# Shaping an antibody against a DUF2019 protein from Cellulophaga

The surface this antibody covers is mostly helical, with hydrophobic side chains lying among charged ones, and it extends onto a loop at the end of the chain. It belongs to a DUF2019 domain-containing protein from Cellulophaga, and the binder is an Fv, a pair of heavy and light variable domains. All structures and binding outcomes here are computed, not measured.

Target sequence: MNFTSPQEALIVIEESHKKSKEAMKVGDFRTNNKIISQEMMPAFLYLEKNNLTKLLIPFLKNKDVDLSLIVSRKLLPYYEEIAINNLNDIIQKKIPHKWDVAETIIKEWKGSPL

Starting antibody: VH: QVQLQESGPGLVKPSETLSLTCTVSGGSVGSGSRIWGWIRQPPGKGLEWIGSIEYYGYTNYNPSLKSRVTISVDTSKNQFSLKMNSMTAADTAVYYCARLPRLYNKPRPGTYTLLFAYWGQGTLVTVSS VL: QSALTQPPSVSGAPGQRVAISCTGSSANIGAGNSVHWYQQLPRTAPKLLIYGNNKRPSGVPDRFSGSQSGTSASLVITGLQPEDEADYFCQSYQQDIELAVFGTGTKVTVL

Modelled complex:
């Protein structure tokens, strides 16, 4: 919640993602919930409140598709074309268990959540 | 296409922990953007939202229940679960799992509501000694 | 726990019109959060009936309609039929705490 710079928020997003993957690997869902709610989401909110969501664009190239999906959804209200292009790329590549989520994000964004 | 089915004990003793699972078919629980939720309904009464989770661990809990509730995901079994501690007779209810799409608000960018679009059949949990 | 307020019951004869009110606050409906409606037939799970204030999912008859104004919403059933006898719940969202809020529920009786 108390960020002094955009760079600090970006570091927290990267570090919390790494911590999250480690917690989920061993099934520690309570620790993962804390990391996401207390570290990752506040960092996203800081960037959004300061109109700095463009700094999230490099995360779209992250090898972990889950982070790419999260960031795509965060970018949709501000950088729609970039977010849609990334979501469509995930769909075209038919990434297992992720392509249908990318479709869902697009449908929800366009007002057709069913 | 998405189908949801609750499973777990129908009877829980007072002070013990309820543990329910929801098995998802026709889609993946392992998505970072899909929201999965639990709702309960005491017999003859209204609906109460318990909480929700996205796969990557972002949870939201009803404040009245937050101290007793944990929702988690197991991608290997395509399941998500509810644990609720310190059960009392007041917790007797039908428990539903659900998938919760977002519906974005206009004209406020990035804000949305949750839509309870897909429900399981429900499972009755009775708290009795 | 805050809830959206609905009348406990309404009734009508077959073919008549009934309306169900849903009253919220500035924190939910009044903040521009959409209202959704659910039909719950006896001993079944709730089913989505109306979403986004006034949209019908595929398979929902056009005799069901919804509207929203200010801090309130309304579900209208025209041409009331015996199979419409059910409980109806409205639902909205409180954005600042990311909380779904259900209405108190209305039993519709077909006379």
């Amino acid at each position: 919640m108390n960020f002094t710079s955009p760079q600090e928020a970006l570091i927290v997003i990267e570090e919390s993602h790494k911590k999250s993957k480690e917690a989920m690997k061993v099934g520690d869902f309570r620790t993962n919930n804390k990391i996401i709610s207390q570290e990752m989401m506040p960092a996203f909110l800081y960037l959004e409140k300061n109109n700095l969501t463009k700094l999230l664009i490099p995360f779209l190239k992250n090898k972990d598709v889950d982070l790419s999906l999260i960031v795509s959804r965060k970018l949709l209200p501000y950088y729609e074309e970039i977010a849609i292009n990334n979501l469509n790329d995930i769909i075209q590549k038919k990434i297992p268990h992720k392509w249908d989520v990318a479709e869902t994000i697009i449908k929800e964004w366009k007002g057709s959540p069913l | 296409q998405v189908q949801l089915q609750e499973s777990g004990p129908g009877l829980v003793k007072p002070s013990e922990t309820l543990s329910l699972t929801c098995t998802v078919s026709g889609g993946s629980v392992g998505s970072g953007s899909r929201i999965w939720g639990w709702i309960r309904q005491p017999p003859g009464k209204g609906l109460e939202w318990i909480g929700s989770i996205e796969y990557y661990g972002y949870t939201n809990y009803n404040p009245s229940l937050k101290s007793r509730v944990t929702i988690s995901v197991d991608t290997s079994k395509n399941q998500f679960s509810l644990k609720m501690n310190s059960m009392t007779a007041a917790d007797t209810a039908v428990y539903y799992c659900a998938r919760l799409p977002r519906l974005y608000n206009k004209p406020r960018p990035g804000t949305y509501t949750l839509l309870f679009a897909y429900w399981g059949q429900g499972t009755l949990v009775t708290v009795s000694s | 726990q805050s809830a959206l307020t609905q009348p406990p019951s309404v009734s009508g004869a077959p073919g008549q019109r009934v309306a169900i009110s849903c009253t919220g606050s500035s924190a939910n409906i009044g903040a521009g959060n959409s209202v959704h409606w659910y039909q719950q037939l006896p001993r079944t799970a709730p089913k989505l009936l109306i979403y986004g204030n006034n949209k019908r999912p595929s398979g929902v008859p056009d005799r069901f309609s919804g509207s929203q104004s200010g801090t309130s919403a309304s579900l209208v059933i025209t041409g009331l039929q015996p199979e419409d006898e059910a409980d109806y719940f409205c639902q909205s969202y409180q954005q600042d705490i990311e909380l779904a809020v259900f209405g108190t529920g209305t039993k519709v009786t077909v006379l």

Numbering runs sequentially along each chain, without an antibody numbering scheme. Antibody residues are labelled heavy or light.

At the start, heavy Y56 and Y58 in CDR-H2 rest against target I36 and M41, while heavy E54 forms a salt bridge with target R73. In CDR-H3, heavy Y104 lies against target E108 and W109, and the light chain meets the target's tail at P113 and L114. Each design is built on, and compared with, the best one so far, called the parent.

## Light N33A

The substitution light N33A, in CDR-L1, is predicted to be beneficial. It trades a polar amide for a methyl group, but neither residue has a stable contact with the target. Elsewhere, heavy K106 comes to rest on target W109, so the benefit may be indirect. This design becomes the parent.

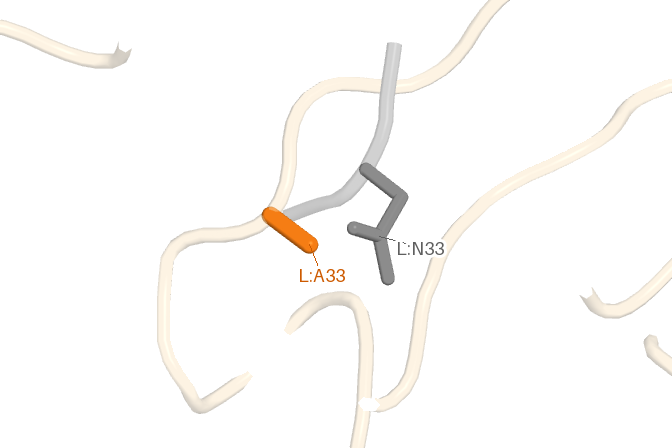
Light N33A, with no target residue near enough to draw; close-ups show the old side chain in gray, the new one in orange and target residues in blue. Only one of the repeated predictions is pictured each time, with dashes for its possible hydrogen bonds; the description keeps to bonds found in a majority of the models.

## Heavy P101V

With heavy P101V in CDR-H3, the modelled interaction gets weaker. Proline touches target E108 and P113, whereas valine keeps only P113. Heavy L115 also slips off target P113, and heavy Y56 loses a hydrogen bond to target R73. Valine's branched side chain may fit this part of the loop poorly, and the parent stays as it is.

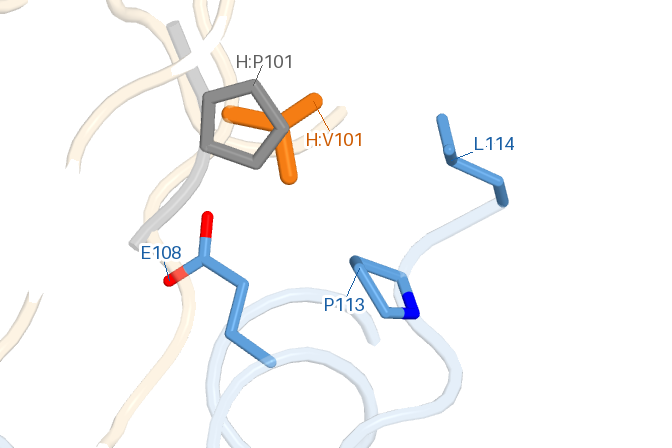
Heavy P101V beside target E108, P113 and L114.

## Heavy S31T, G32A and Y55R with light P57A

Combining heavy S31T and G32A in CDR-H1, heavy Y55R in CDR-H2 and light P57A in CDR-L2 has a strongly negative predicted effect. Heavy T31 preserves serine's hydrogen bond to target D100, and both it and heavy A32 lean on target V101. Heavy R55, like the tyrosine before it, only grazes the target, while light A57 gives up proline's contact with target L114.

The larger cost may lie next to the new arginine: heavy E54 loses its salt bridge, and heavy Y56 leaves target I36 and M41 for D66. No single substitution can be blamed, and none is kept.

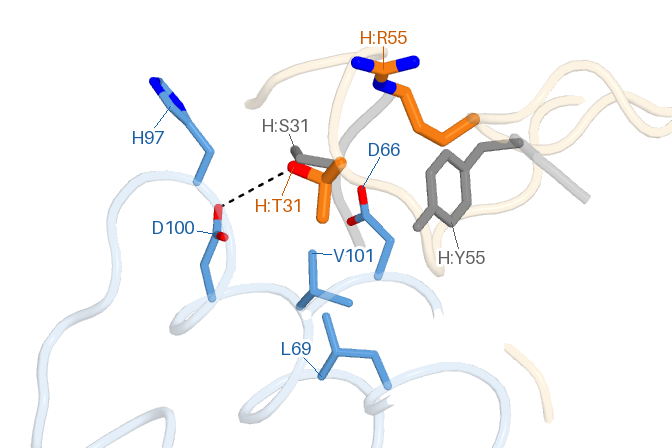
Heavy S31T and Y55R with target D66, L69, H97, D100 and V101.

## Heavy Y104V

The design carrying heavy Y104V in CDR-H3 is predicted to bind much more weakly. Tyrosine spans target E108 and W109, but the shorter valine reaches only W109. Heavy E54 and Y56 also lose their polar links to target R73. A broad aromatic ring probably both covers this patch and helps seat the neighboring loops. The tyrosine stays.

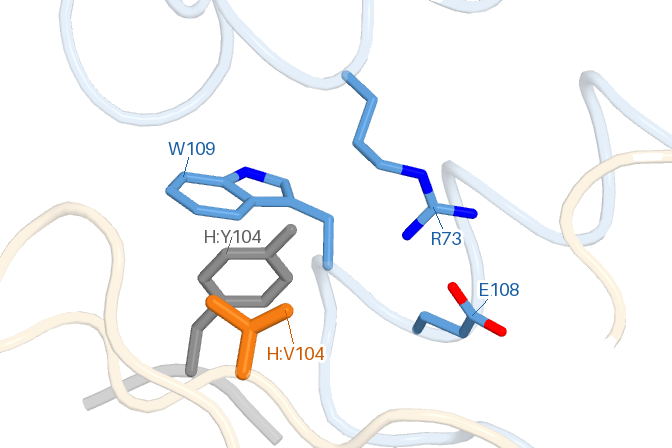
Heavy Y104V near target R73, E108 and W109.

## Heavy S33A, P101A, P107K and T113S

Heavy S33A in CDR-H1, together with heavy P101A, P107K and T113S in CDR-H3, is computed to be favorable. Heavy A33 sits against target V101 and T104, where serine met I105. Heavy A101 holds on to target P113 but not E108, and heavy positions 107 and 113 make no lasting contact before or after.

CDR-H2 adjusts too, bringing heavy I53 onto target F29 and heavy Y55 onto target V101. Removing the prolines may let CDR-H3 settle differently, although this design cannot separate the contributions. All four substitutions pass into the new parent.

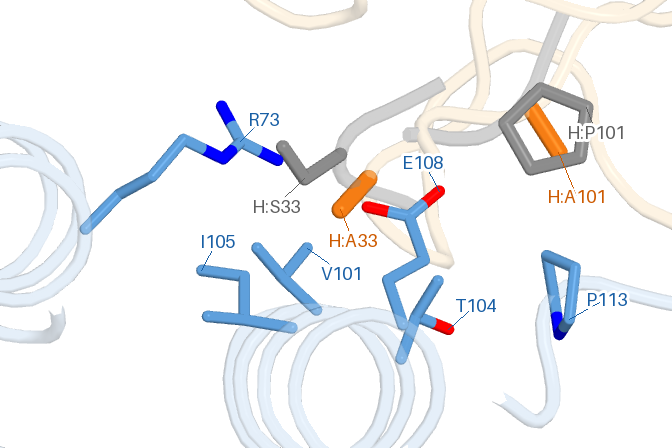
Heavy S33A and P101A among target R73, V101, T104, I105, E108 and P113.

## Heavy Y112P

Heavy Y112P, in CDR-H3, is predicted to be deleterious. Neither residue steadily engages the target, yet heavy K106 loses a hydrogen bond to the backbone of target W109, and the salt bridge from heavy E54 to target R73 breaks. Proline restricts the backbone and may bend the loop in a way that is felt across the interface. The parent is retained.

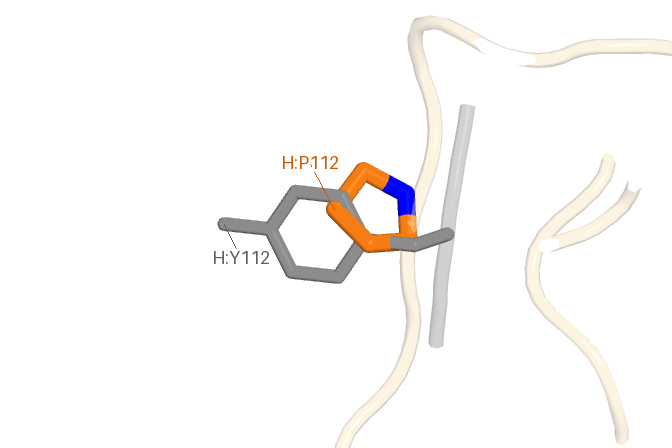
Heavy Y112P, with no target residue close enough to show.

## Heavy Y55F, A101V and A117D with light S34P

When heavy Y55F, A101V and A117D are joined by light S34P, the predicted effect is negative. Locally, contact grows: heavy F55 adds target L69 to V101, and heavy V101 and D117 both press on target L114. Light position 34, in CDR-L1, has no stable contact either way.

However, heavy L115 and light Y51 come off target P113, and heavy K106 leaves target W109. A charged aspartate is a poor partner for leucine, and valine at heavy 101 has already been unfavorable alone, so both are plausible causes. The set is dropped.

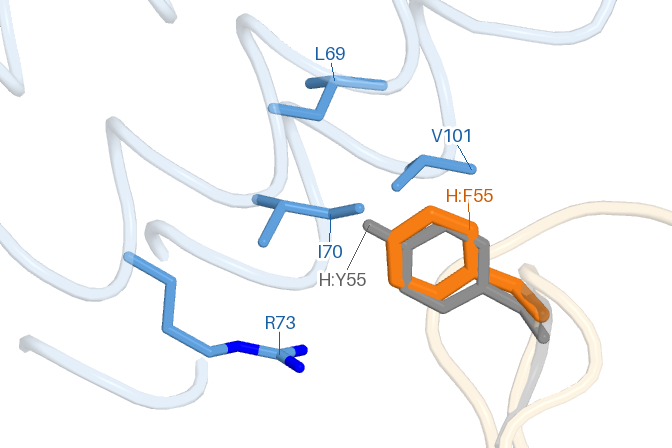
Heavy Y55F with target L69, I70, R73 and V101.

## Heavy Y55W, G57S, R99F and A101K

With heavy Y55W and G57S in CDR-H2 and heavy R99F and A101K in CDR-H3, the modelled interaction gets far weaker. The tryptophan extends beyond target V101 to L69 and I70. The serine keeps glycine's backbone hydrogen bond to target N32 and also meets M24.

In contrast, heavy F99 loses arginine's glancing contact with the target's tail, and heavy K101 loses alanine's hold on target P113. Heavy Y56 also parts from target I36. The added bulk may displace both loops, though the individual effects are unresolved. Nothing is carried forward.

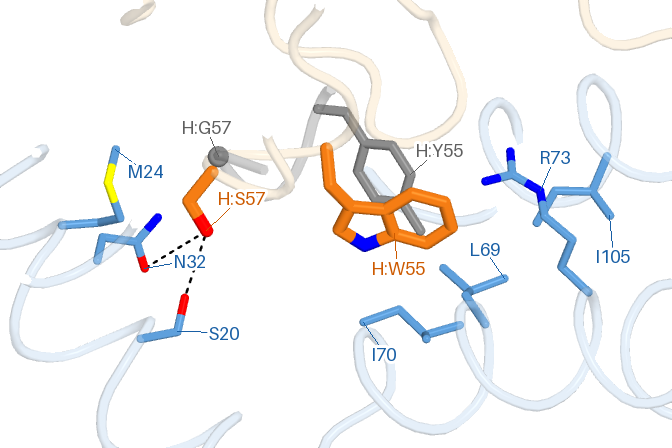
Heavy Y55W and G57S with target S20, M24, N32, L69, I70, R73 and I105.

## Heavy Y58F, R102M, G110K and L115G

Heavy Y58F in CDR-H2, combined with heavy R102M, G110K and L115G in CDR-H3, is computed to be highly unfavorable. Without its hydroxyl, the ring at heavy 58 stays on target I36 but exchanges S37 and M41 for M40 and I70. Methionine at heavy 102 removes a positive charge near target R73, which might seem helpful, but it also forfeits arginine's packing there and a backbone hydrogen bond to target E108.

Heavy K110 reaches target Y78, which glycine only brushed, while heavy G115 has no side chain to cover target P113. Heavy Y56 again loses target I36. The combined losses appear to outweigh the gains, and the parent stands.

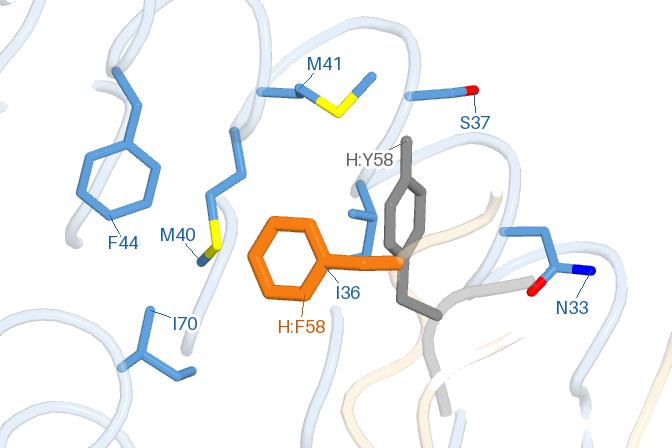
Heavy Y58F among target N33, I36, S37, M40, M41, F44 and I70.

## Heavy Y61L

The CDR-H2 substitution heavy Y61L is predicted to be neutral. Tyrosine only skims target N33, and leucine makes no stable contact, so this ring at the rim seems to contribute little. The parent keeps its tyrosine.

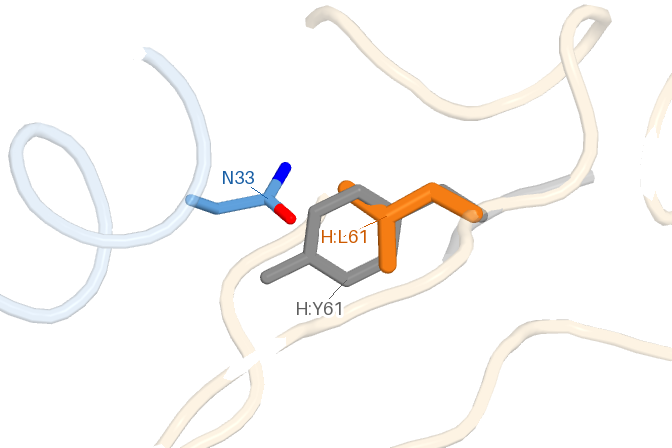
Heavy Y61L next to target N33.

## Heavy A33S

Heavy A33S, which restores the starting residue in CDR-H1, leaves the modelled interaction about as strong as before. Serine touches target T104 and I105 in place of alanine's V101 and T104. Heavy Y56 regains its hydrogen bond to target R73, while heavy T59 lets go of target N33. Alanine stays, though it is probably not the main reason the earlier group containing heavy S33A was favorable.

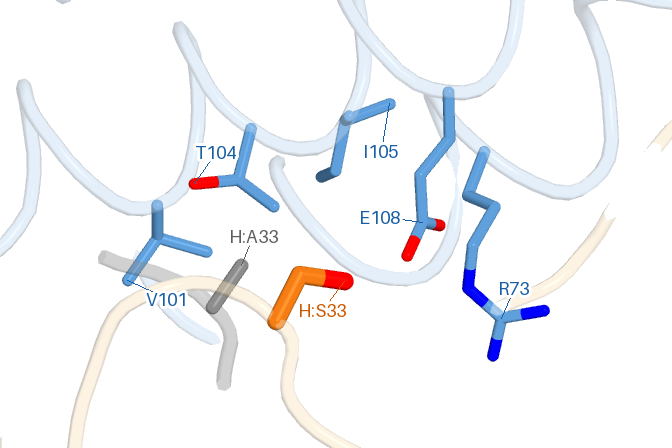
Heavy A33S with target R73, V101, T104, I105 and E108.

## Heavy L103S

With heavy L103S in CDR-H3, the antibody is predicted to bind more tightly. Leucine lies against target G111 and P113, whereas serine has no lasting contact, so local packing does not explain the result.

Over in CDR-H2, heavy Y56 gains a hydrogen bond to target R73 and heavy T59 hydrogen-bonds to target S37, as some contacts with target F29, N32 and N33 disappear. The smaller residue may allow the antibody to sit in a more favorable position. This design becomes the parent.

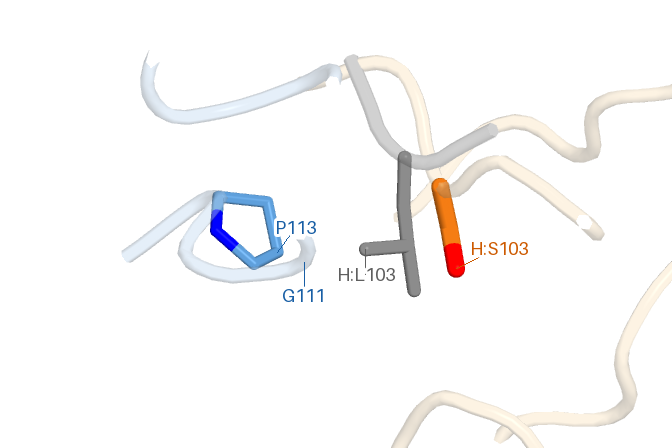
Heavy L103S beside target G111 and P113.

## Light Y51R

The framework substitution light Y51R has a negative predicted effect. Tyrosine covers target P113 and L114, while arginine touches G111 instead. Farther off, heavy Y56 and Y58 both lose target M41. A flat ring likely suits the nonpolar tail better than a flexible, charged side chain, and the tyrosine is kept.

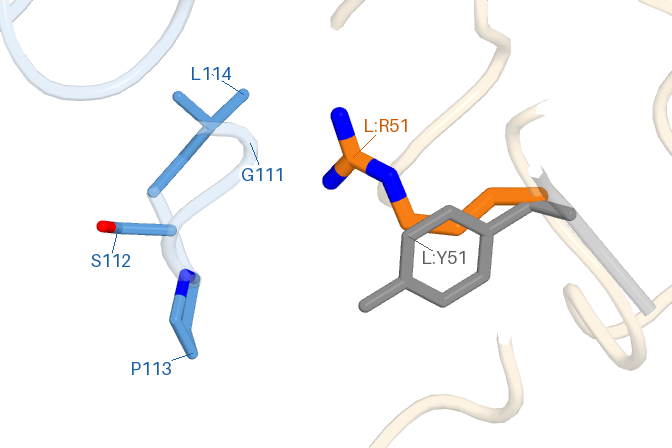
Light Y51R with target G111, S112, P113 and L114.

## Heavy G32S

Heavy G32S, in CDR-H1, is computed to make little difference. Glycine hardly reaches target D100, V101 and T104. With serine, a backbone hydrogen bond forms to T104, and heavy S31 meets target H97. The new bond may simply replace one with water, and the substitution is not adopted.

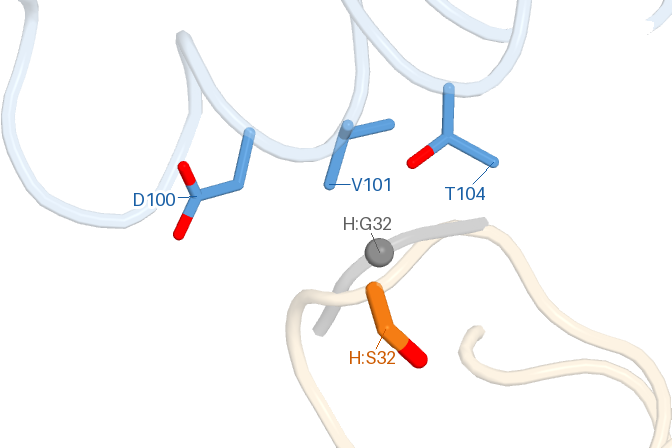
Heavy G32S near target D100, V101 and T104.

## The resulting antibody

The best design overall is the one made by heavy L103S, which also carries light N33A and heavy S33A, P101A, P107K and T113S. It is predicted to bind much more tightly than the starting antibody, and its interface is modelled with confidence.

Final antibody: VH: QVQLQESGPGLVKPSETLSLTCTVSGGSVGSGARIWGWIRQPPGKGLEWIGSIEYYGYTNYNPSLKSRVTISVDTSKNQFSLKMNSMTAADTAVYYCARLARSYNKKRPGTYSLLFAYWGQGTLVTVSS VL: QSALTQPPSVSGAPGQRVAISCTGSSANIGAGASVHWYQQLPRTAPKLLIYGNNKRPSGVPDRFSGSQSGTSASLVITGLQPEDEADYFCQSYQQDIELAVFGTGTKVTVL

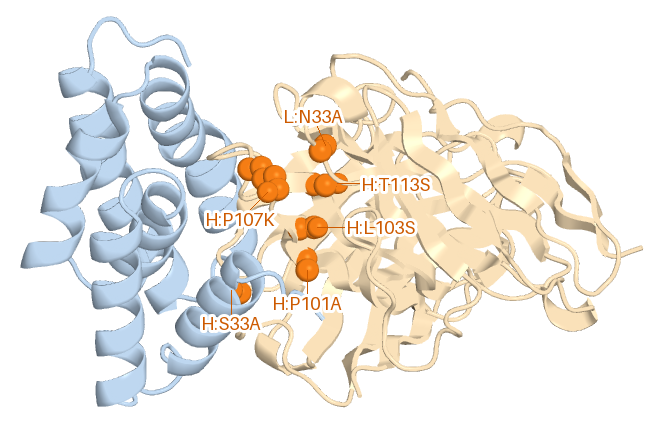
The whole final complex, with the target in pale blue, the antibody in pale orange and side chains that differ from the start as orange spheres.

## What this target wants from a binder

The predictions favor aromatic side chains on the main patches: heavy Y56 and Y58 over target I36 and M41, heavy Y104 across target E108 and W109, and light Y51 on target P113 and L114. Single substitutions support heavy Y104 and light Y51 directly. Nonpolar heavy L115, light L48 and light P57 complete the cover of the tail.

Among polar contacts, the models favor an acid at heavy 54 facing target R73, since every design that loses this salt bridge fares worse. The best design also pairs heavy K106 with target E80 and hydrogen-bonds heavy S31 and T59 to target D100 and S37, respectively.

Small residues appear to suit the positions in between: alanine or serine at heavy 33, alanine at heavy 101 and serine at heavy 103. The predictions argue against valine at heavy 101 or 104, proline at heavy 112 and arginine at light 51. They also warn against combinations that pull heavy Y56 off target I36, each of which is predicted to bind far more weakly despite making new contacts elsewhere.